# Fitting a minibinder to an MqsR family toxin

The binder covers a largely helical surface of its target, a type II toxin-antitoxin system MqsR family toxin from Bacillales. Hydrophobic side chains sit among charged ones here, bordered by short stretches of loop. Every structure and binding outcome below is a computational prediction, not a measurement.

Target: MPRIAEPREIIDFLTAVKHVAARPGGFDLIPRKETLNVLAEHGWGRSFPRTVVRSLTIRNYSHTDADRDRPGEIWVFGTRIQSVSFYIKLKLDRVDGRHMVRCLSFHPEREGMEPLRFPYQVP

Starting minibinder: MSEFERALAEDVAYGYLVLGVSAEELEAIAEKYREDDPELYEPFTRQLEKAKEYRASGGDPADPEKLIQ

Predicted starting complex, target first:
């Protein structure tokens, strides 16, 4: 069962992510097949996910997973793009003393995945 | 207001006004930035102060978008 972070943790995470992703070299799109396929299908450049990530808010937060293979946590967000729910996995990583945002996934939600939750979208 | 500060304003305002994140919790985050990422301190604290003033003036917490303007 993934954990649901407290709002203060999410605010802190998003503040850091948006700040770091704005820097040159601060955003790394991991070239997964599903991610690259959706960019090609829409004619979106490799910089489009960075633009979307910089617009995320706490309303888009879904859940937080442990990274099974490495230290740190994986933060999952969801947003609708052209009426499709997109599944976005982010990790705030540290390389040579500086933070970097890893975008591990950027593709439509599909069956068999941990479902998107939106615990802090209040009516 | 910069794109970054606008995005920050939404999270801070929503957290404070809608989700009930305490001013103390948000101030603790800001104080961390003073030491670790000084560029974040001023815009974060500015948005927190705006949210506090909005509540004190009787602003509708269900409509924080007015605050971001």
């Amino acid at each position: 069962m993934p954990r649901i972070a407290e709002p203060r943790e999410i605010i802190d995470f998003l503040t850091a992510v948006k700040h770091v992703a704005a820097r040159p070299g601060g955003f790394d799109l991991i070239p997964r097949k599903e991610t690259l396929n959706v960019l090609a299908e829409h004619g979106w450049g490799r910089s489009f996910p960075r633009t979307v990530v910089r617009s995320l808010t706490i309303r888009n937060y879904s859940h937080t997973d442990a990274d099974r293979d490495r230290p740190g946590e994986i933060w999952v967000f969801g947003t609708r793009i052209q009426s499709v729910s997109f599944y976005i996995k982010l990790k705030l990583d540290r390389v040579d003393g500086r933070h970097m945002v890893r975008c591990l996934s950027f593709h439509p939600e599909r069956e068999g995945m941990e479902p998107l939750r939106f615990p802090y979208q209040v009516p | 207001m910069s794109e970054f500060e606008r995005a920050l304003a939404e999270d801070v305002a929503y957290g404070y006004l809608v989700l009930g994140v305490s001013a103390e919790e948000l101030e603790a985050i800001a104080e961390k930035y003073r030491e670790d990422d000084p560029e974040l301190y001023e815009p974060f604290t500015r948005q927190l102060e705006k949210a506090k003033e909005y509540r004190a003036s009787g602003g509708d917490p269900a409509d924080p978008e007015k605050l971001i303007q």

Each candidate makes swaps in the binder and is compared with the baseline, the best design so far.

## Helix 1, helix 2 and the tail

Y14 packs on target I58 and R59 and hydrogen-bonds to the backbone of target Y120 and V122. K32 forms a salt bridge with target D12. Does binding go down with Y14→K and K32→R?

Result: Yes, predicted binding drops. R32 keeps the bridge, but K14 gives up the ring's contacts and brings positive charge near target R59, the likelier culprit.

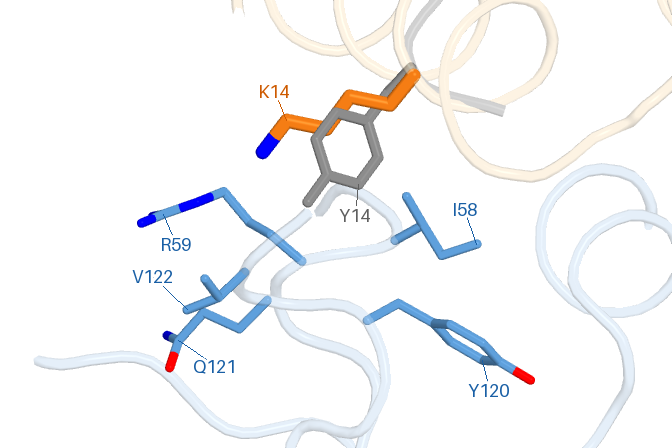
Y14→K beside target I58, R59, Y120 and V122, with the old side chain gray, the new one orange and target residues blue. Throughout, dashed lines are the polar contacts of just the one model drawn; the text goes by what most predictions agree on, which may be fewer bonds.

In the binder's tail, P64 grazes target R59 and Q69 makes no lasting contact. Tighter or looser after P64→F and Q69→N?

Result: Tighter, in the model, and both swaps enter the baseline. Neither position gains contact, but binder E65 now bridges to target R59 and binder Y14 packs on target Y120. The benefit may be indirect.

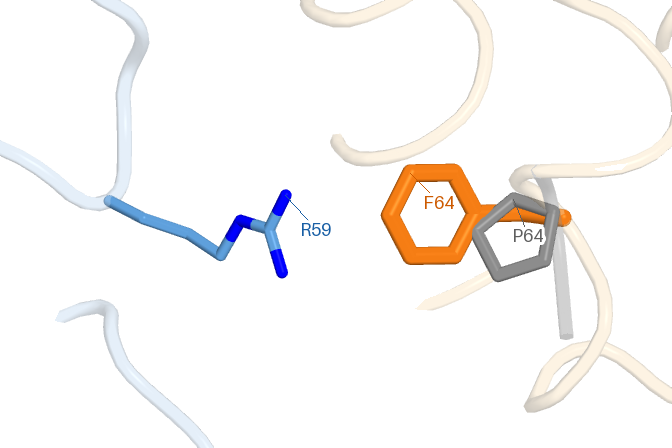
P64→F near target R59.

F4 rests on target K18 and H19. D11 bridges to target K18, packs on T57 and I58, and hydrogen-bonds to the I58 backbone. Do F4→Y and D11→A help or hurt?

Result: They hurt predicted binding badly. Y4 keeps only target K18, and A11 merely brushes target I11 and I58. Losing the aspartate's polar network probably matters, though the swaps aren't separated.

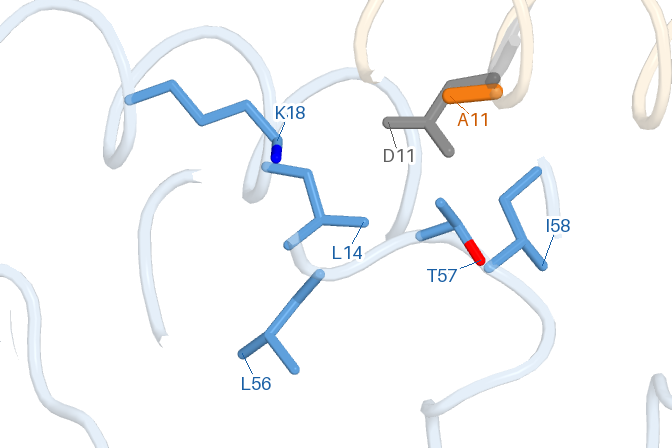
D11→A beside target K18, T57 and I58.

Is affinity gained or lost when D11→F and K32→M replace the partners of target K18 and D12?

Result: Much is predicted to be lost, and no convincing binding mode emerges. Neither replacement can form a salt bridge, and the ring may crowd the site.

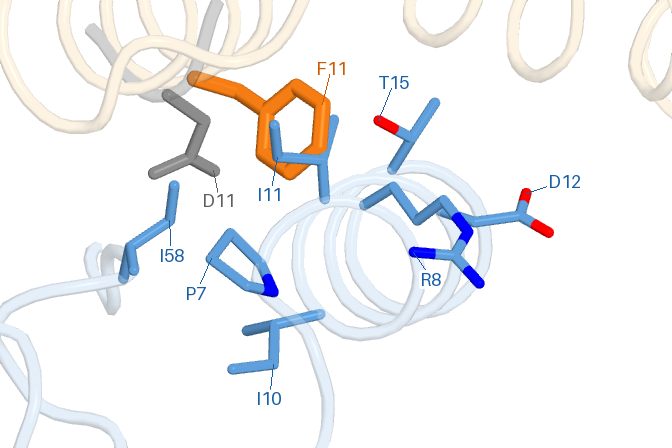
D11→F overlaid on the baseline pose, near target I11, T15 and I58.

E53, on helix 3, has no regular contact with the target. Does binding rise with E53→A?

Result: No, predicted binding stays flat, as suits a position outside the interface. The baseline keeps E53.

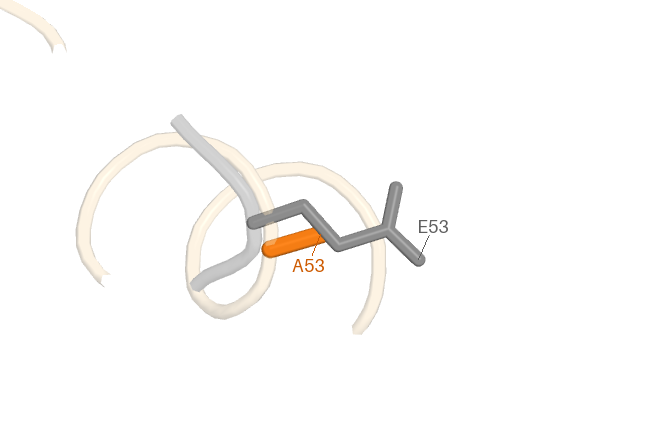
E53→A, with no target residue close enough to draw.

## The hydrophobic contacts and their rim

Y14 lies against target I58, R59, Y120 and V122, while E25 on helix 2 bridges to target R8. Do Y14→W and E25→D weaken binding?

Result: Yes, sharply, by prediction. W14 loses its packing on target Y120 and the hydrogen bond to target V122. D25 still touches target R8, without the bridge. Retaining aromatic character and charge apparently isn't enough.

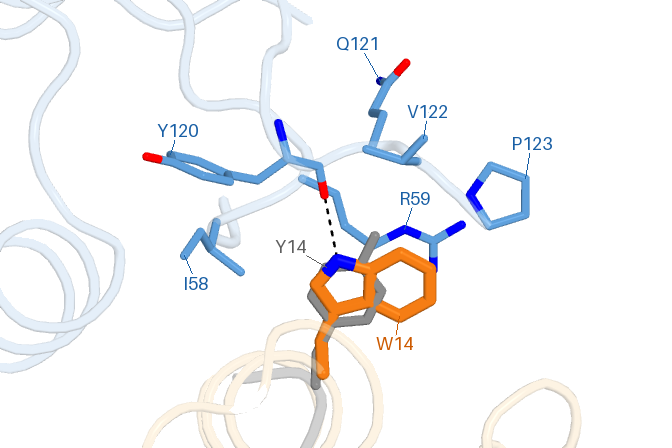
Y14→W beside target I58, R59, Y120 and V122.

V18, on helix 1, packs on target V122. Tighter or looser with V18→A?

Result: Looser, the model says. Alanine scarcely reaches target V122, suggesting that this small hydrophobic contact is useful.

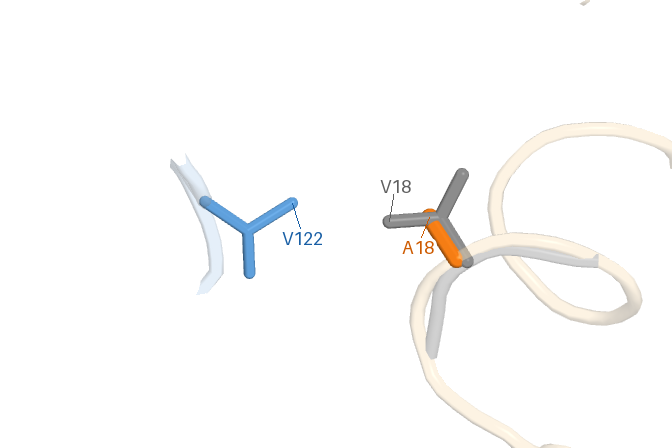
V18→A beside target V122.

L19 nestles against target P7, I58 and Y120, and E39 on helix 3 touches target H19. Do L19→D and E39→I help or hurt?

Result: They hurt greatly in the prediction, which finds no reliable placement. Burying a charge among hydrophobic residues is the likely problem, though I39 isn't tested alone.

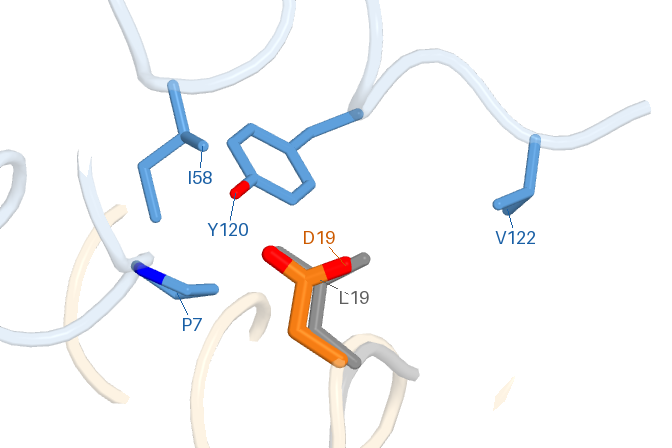
L19→D overlaid on the baseline pose, near target P7, I58 and Y120.

L8 packs on target T15, and L26 on target I11. Do L8→K and L26→R gain or lose affinity?

Result: Predicted affinity falls steeply, and the pose becomes uncertain. Long, charged side chains probably suit these packing positions poorly.

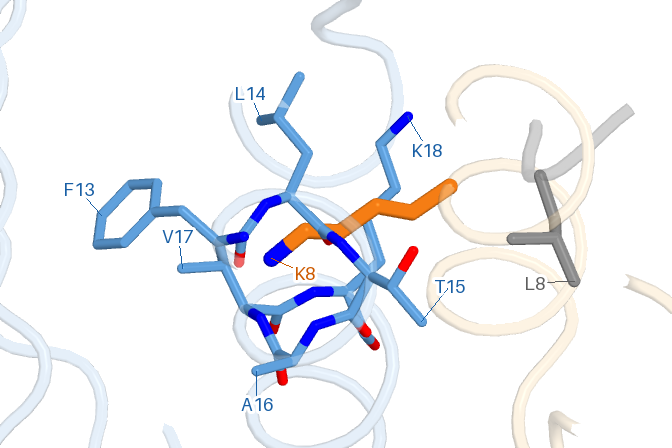
L8→K overlaid on the baseline pose, near target L14, T15 and K18.

Does binding rise if L8→V shortens that same neighbor of target T15?

Result: Yes, predicted binding rises, and V8 joins the baseline. Valine hardly touches target T15, so the contacts don't explain the gain.

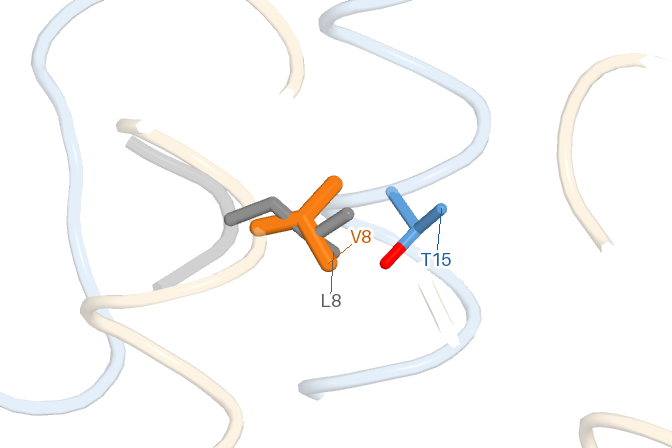
L8→V beside target T15.

## Around the target's arginines and lysine

F64 only skims target R59. Does binding go down with F64→W?

Result: No, it is predicted to hold steady, and F64 stays. The larger ring packs on target R59, but binder E65 loses its bridge there, perhaps an even trade.

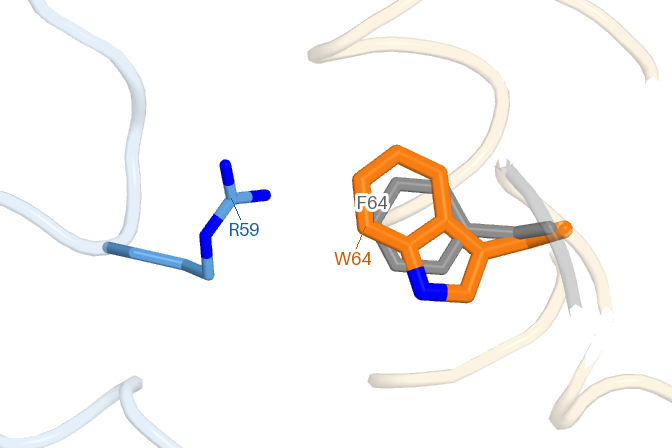
F64→W beside target R59.

D11 links to target K18 and the I58 backbone. One helical turn away, G15 lightly touches target I11 and I58. Tighter or looser after D11→T and G15→Y?

Result: Far looser, by prediction, with no dependable pose. Threonine lacks the charge, and tyrosine may not fit where glycine sat.

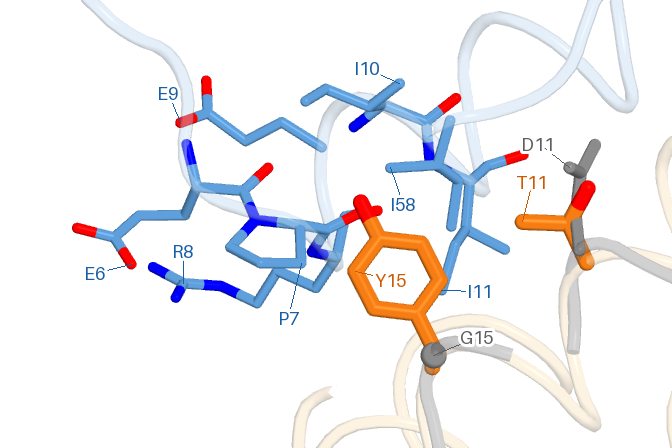
D11→T and G15→Y overlaid on the baseline pose, near target P7, I11 and I58.

A7 packs on target K18, and E25 pairs with target R8. Do A7→V and E25→A help or hurt?

Result: They hurt predicted binding severely. Both positions still touch their partners, but the salt bridge is gone. Valine's branching may also sit badly in helix 1.

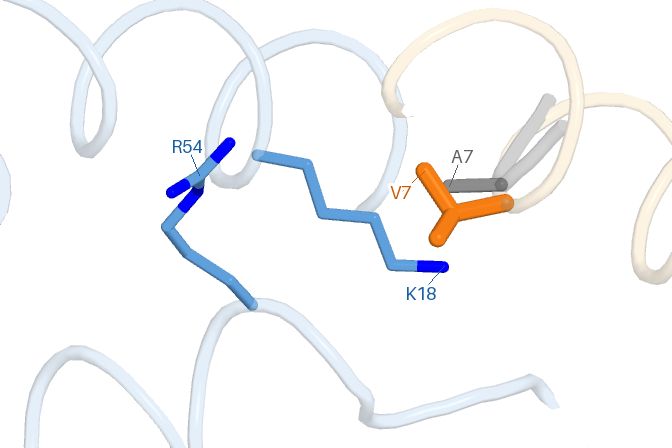
A7→V beside target K18 and R54.

Does F64→L, at the fringe of target R59, gain or lose affinity?

Result: It loses predicted affinity. L64 makes no sustained contact, and binder E65's bridge disappears. Unlike tryptophan, leucine seems to offer nothing in exchange.

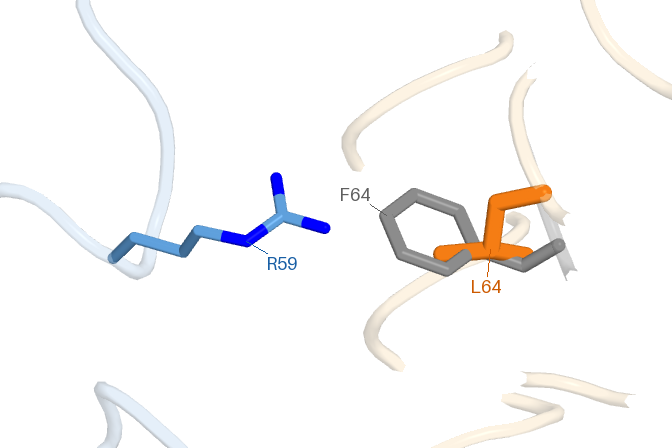
F64→L near target R59.

Does binding rise when E25→Q neutralizes the salt-bridge partner of target R8?

Result: No, it stays flat in the model, so E25 remains. Q25 still packs on target R8. The bridge looks dispensable, which suggests the earlier losses involving position 25 came from shorter side chains or the accompanying swaps.

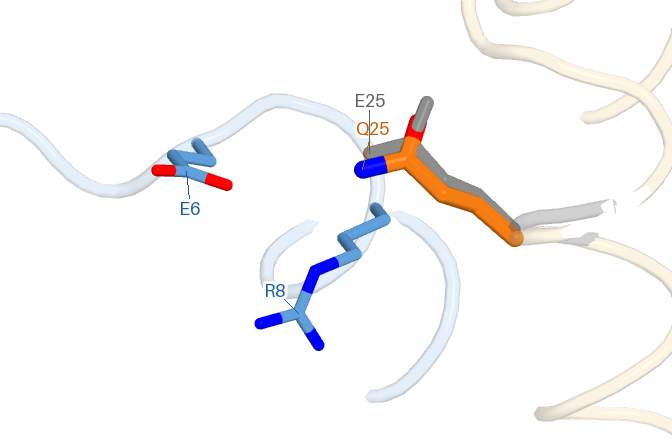
E25→Q beside target E6 and R8.

A7 sits against target K18, and G15 just reaches target I11 and I58. Does binding go down with A7→W and G15→W?

Result: Yes, predicted binding plunges, and the complex has no trustworthy arrangement. Such large rings probably keep helix 1 from seating.

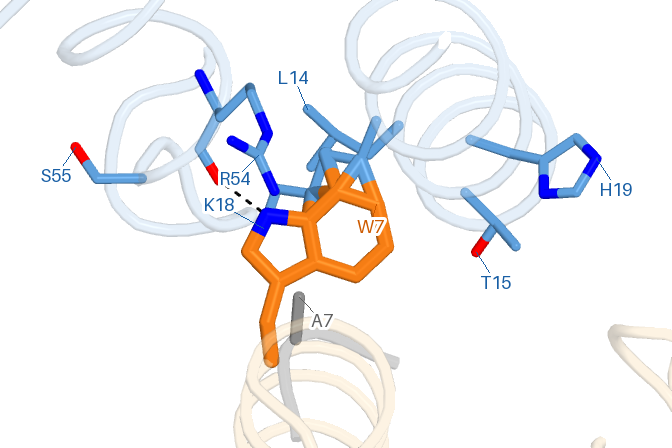
A7→W overlaid on the baseline pose, near target K18, R54 and S55.

E10 packs on target T57 and bridges to target R59. Tighter or looser with E10→Q?

Result: Neither, really, as modelled, and E10 stays. Glutamine loses the bridge but keeps the packing, so the charge seems optional.

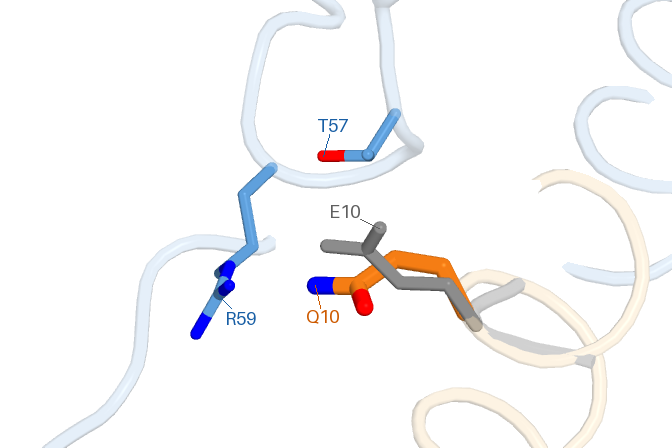
E10→Q beside target T57 and R59.

## Helices 2 and 3

Y33 hydrogen-bonds to target D12 and packs on target T15. E39 packs against and hydrogen-bonds to target H19. Do Y33→M and E39→V help or hurt?

Result: They help predicted binding, and both are carried forward. M33 packs on target T15 and H19, while V39 leaves the interface. Binder F4 trades target H19 for R54, binder A7 trades target K18 for S55, and binder E10 gains a hydrogen bond to target T57. The binder may be settling into a better fit, though neither swap can be credited alone.

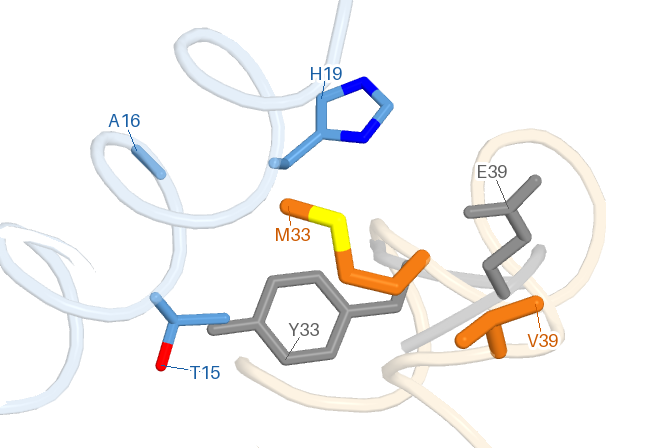
Y33→M and E39→V near target T15, A16 and H19, with the old binder overlaid on the new pose.

E42, on helix 3, has no persistent target contact. Does E42→R gain or lose affinity?

Result: Neither; predicted affinity is conserved, and E42 stays. Arginine finds no partner either, which probably explains why reversing the charge matters little.

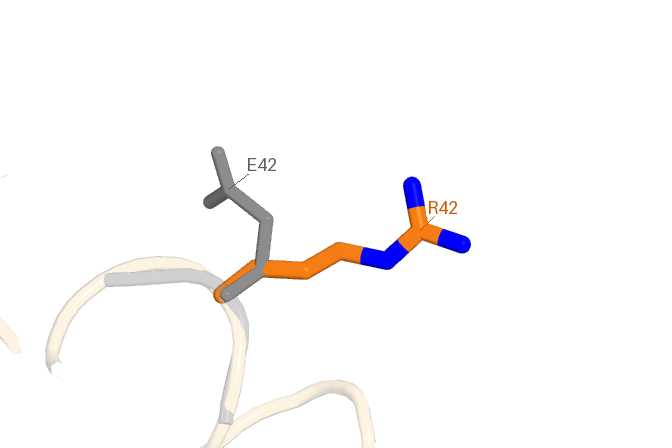
E42→R, with no target residue close enough to draw.

## What this surface wants

The best design carries L8→V, Y33→M, E39→V, P64→F and Q69→N. It is predicted to bind far better than the start, with a confidently modelled interface.

Final minibinder: MSEFERAVAEDVAYGYLVLGVSAEELEAIAEKMREDDPVLYEPFTRQLEKAKEYRASGGDPADFEKLIN

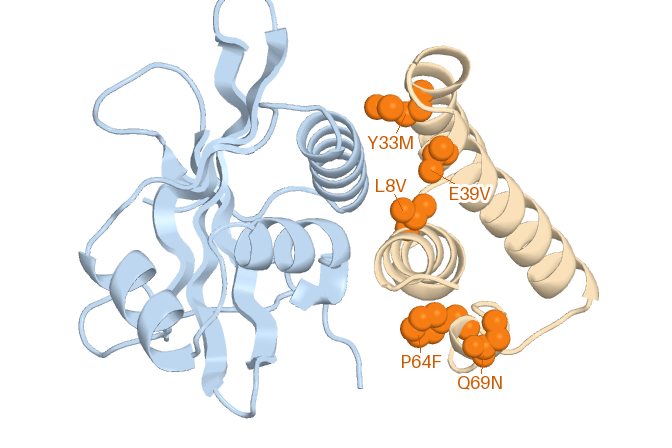
The final complex, with the target pale blue, the binder pale orange and side chains that differ from the start as orange spheres.

The predictions favor a binder anchored by helix 1: aspartate at 11 for target K18 and the I58 backbone, and tyrosine at 14 for target I58, R59, Y120 and V122. They also favor hydrophobic L19 and L26 over target P7, I58 and I11, and small residues at binder positions 7 and 15. All of these were changed only in pairs, so their individual importance is inferred.

Single swaps favor valine over leucine at binder position 8, valine over alanine at 18, and an aromatic ring over leucine at 64. M33, against target T15 and H19, is favored together with V39. Binder positions 10 and 25 each tolerate glutamine, and 42 and 53 tolerate the changes tried.

The models argue against charge in the hydrophobic contacts, a positive residue at binder position 14, bulk where helix 1 lies close to the target, and any swap that gives up the binder's D11.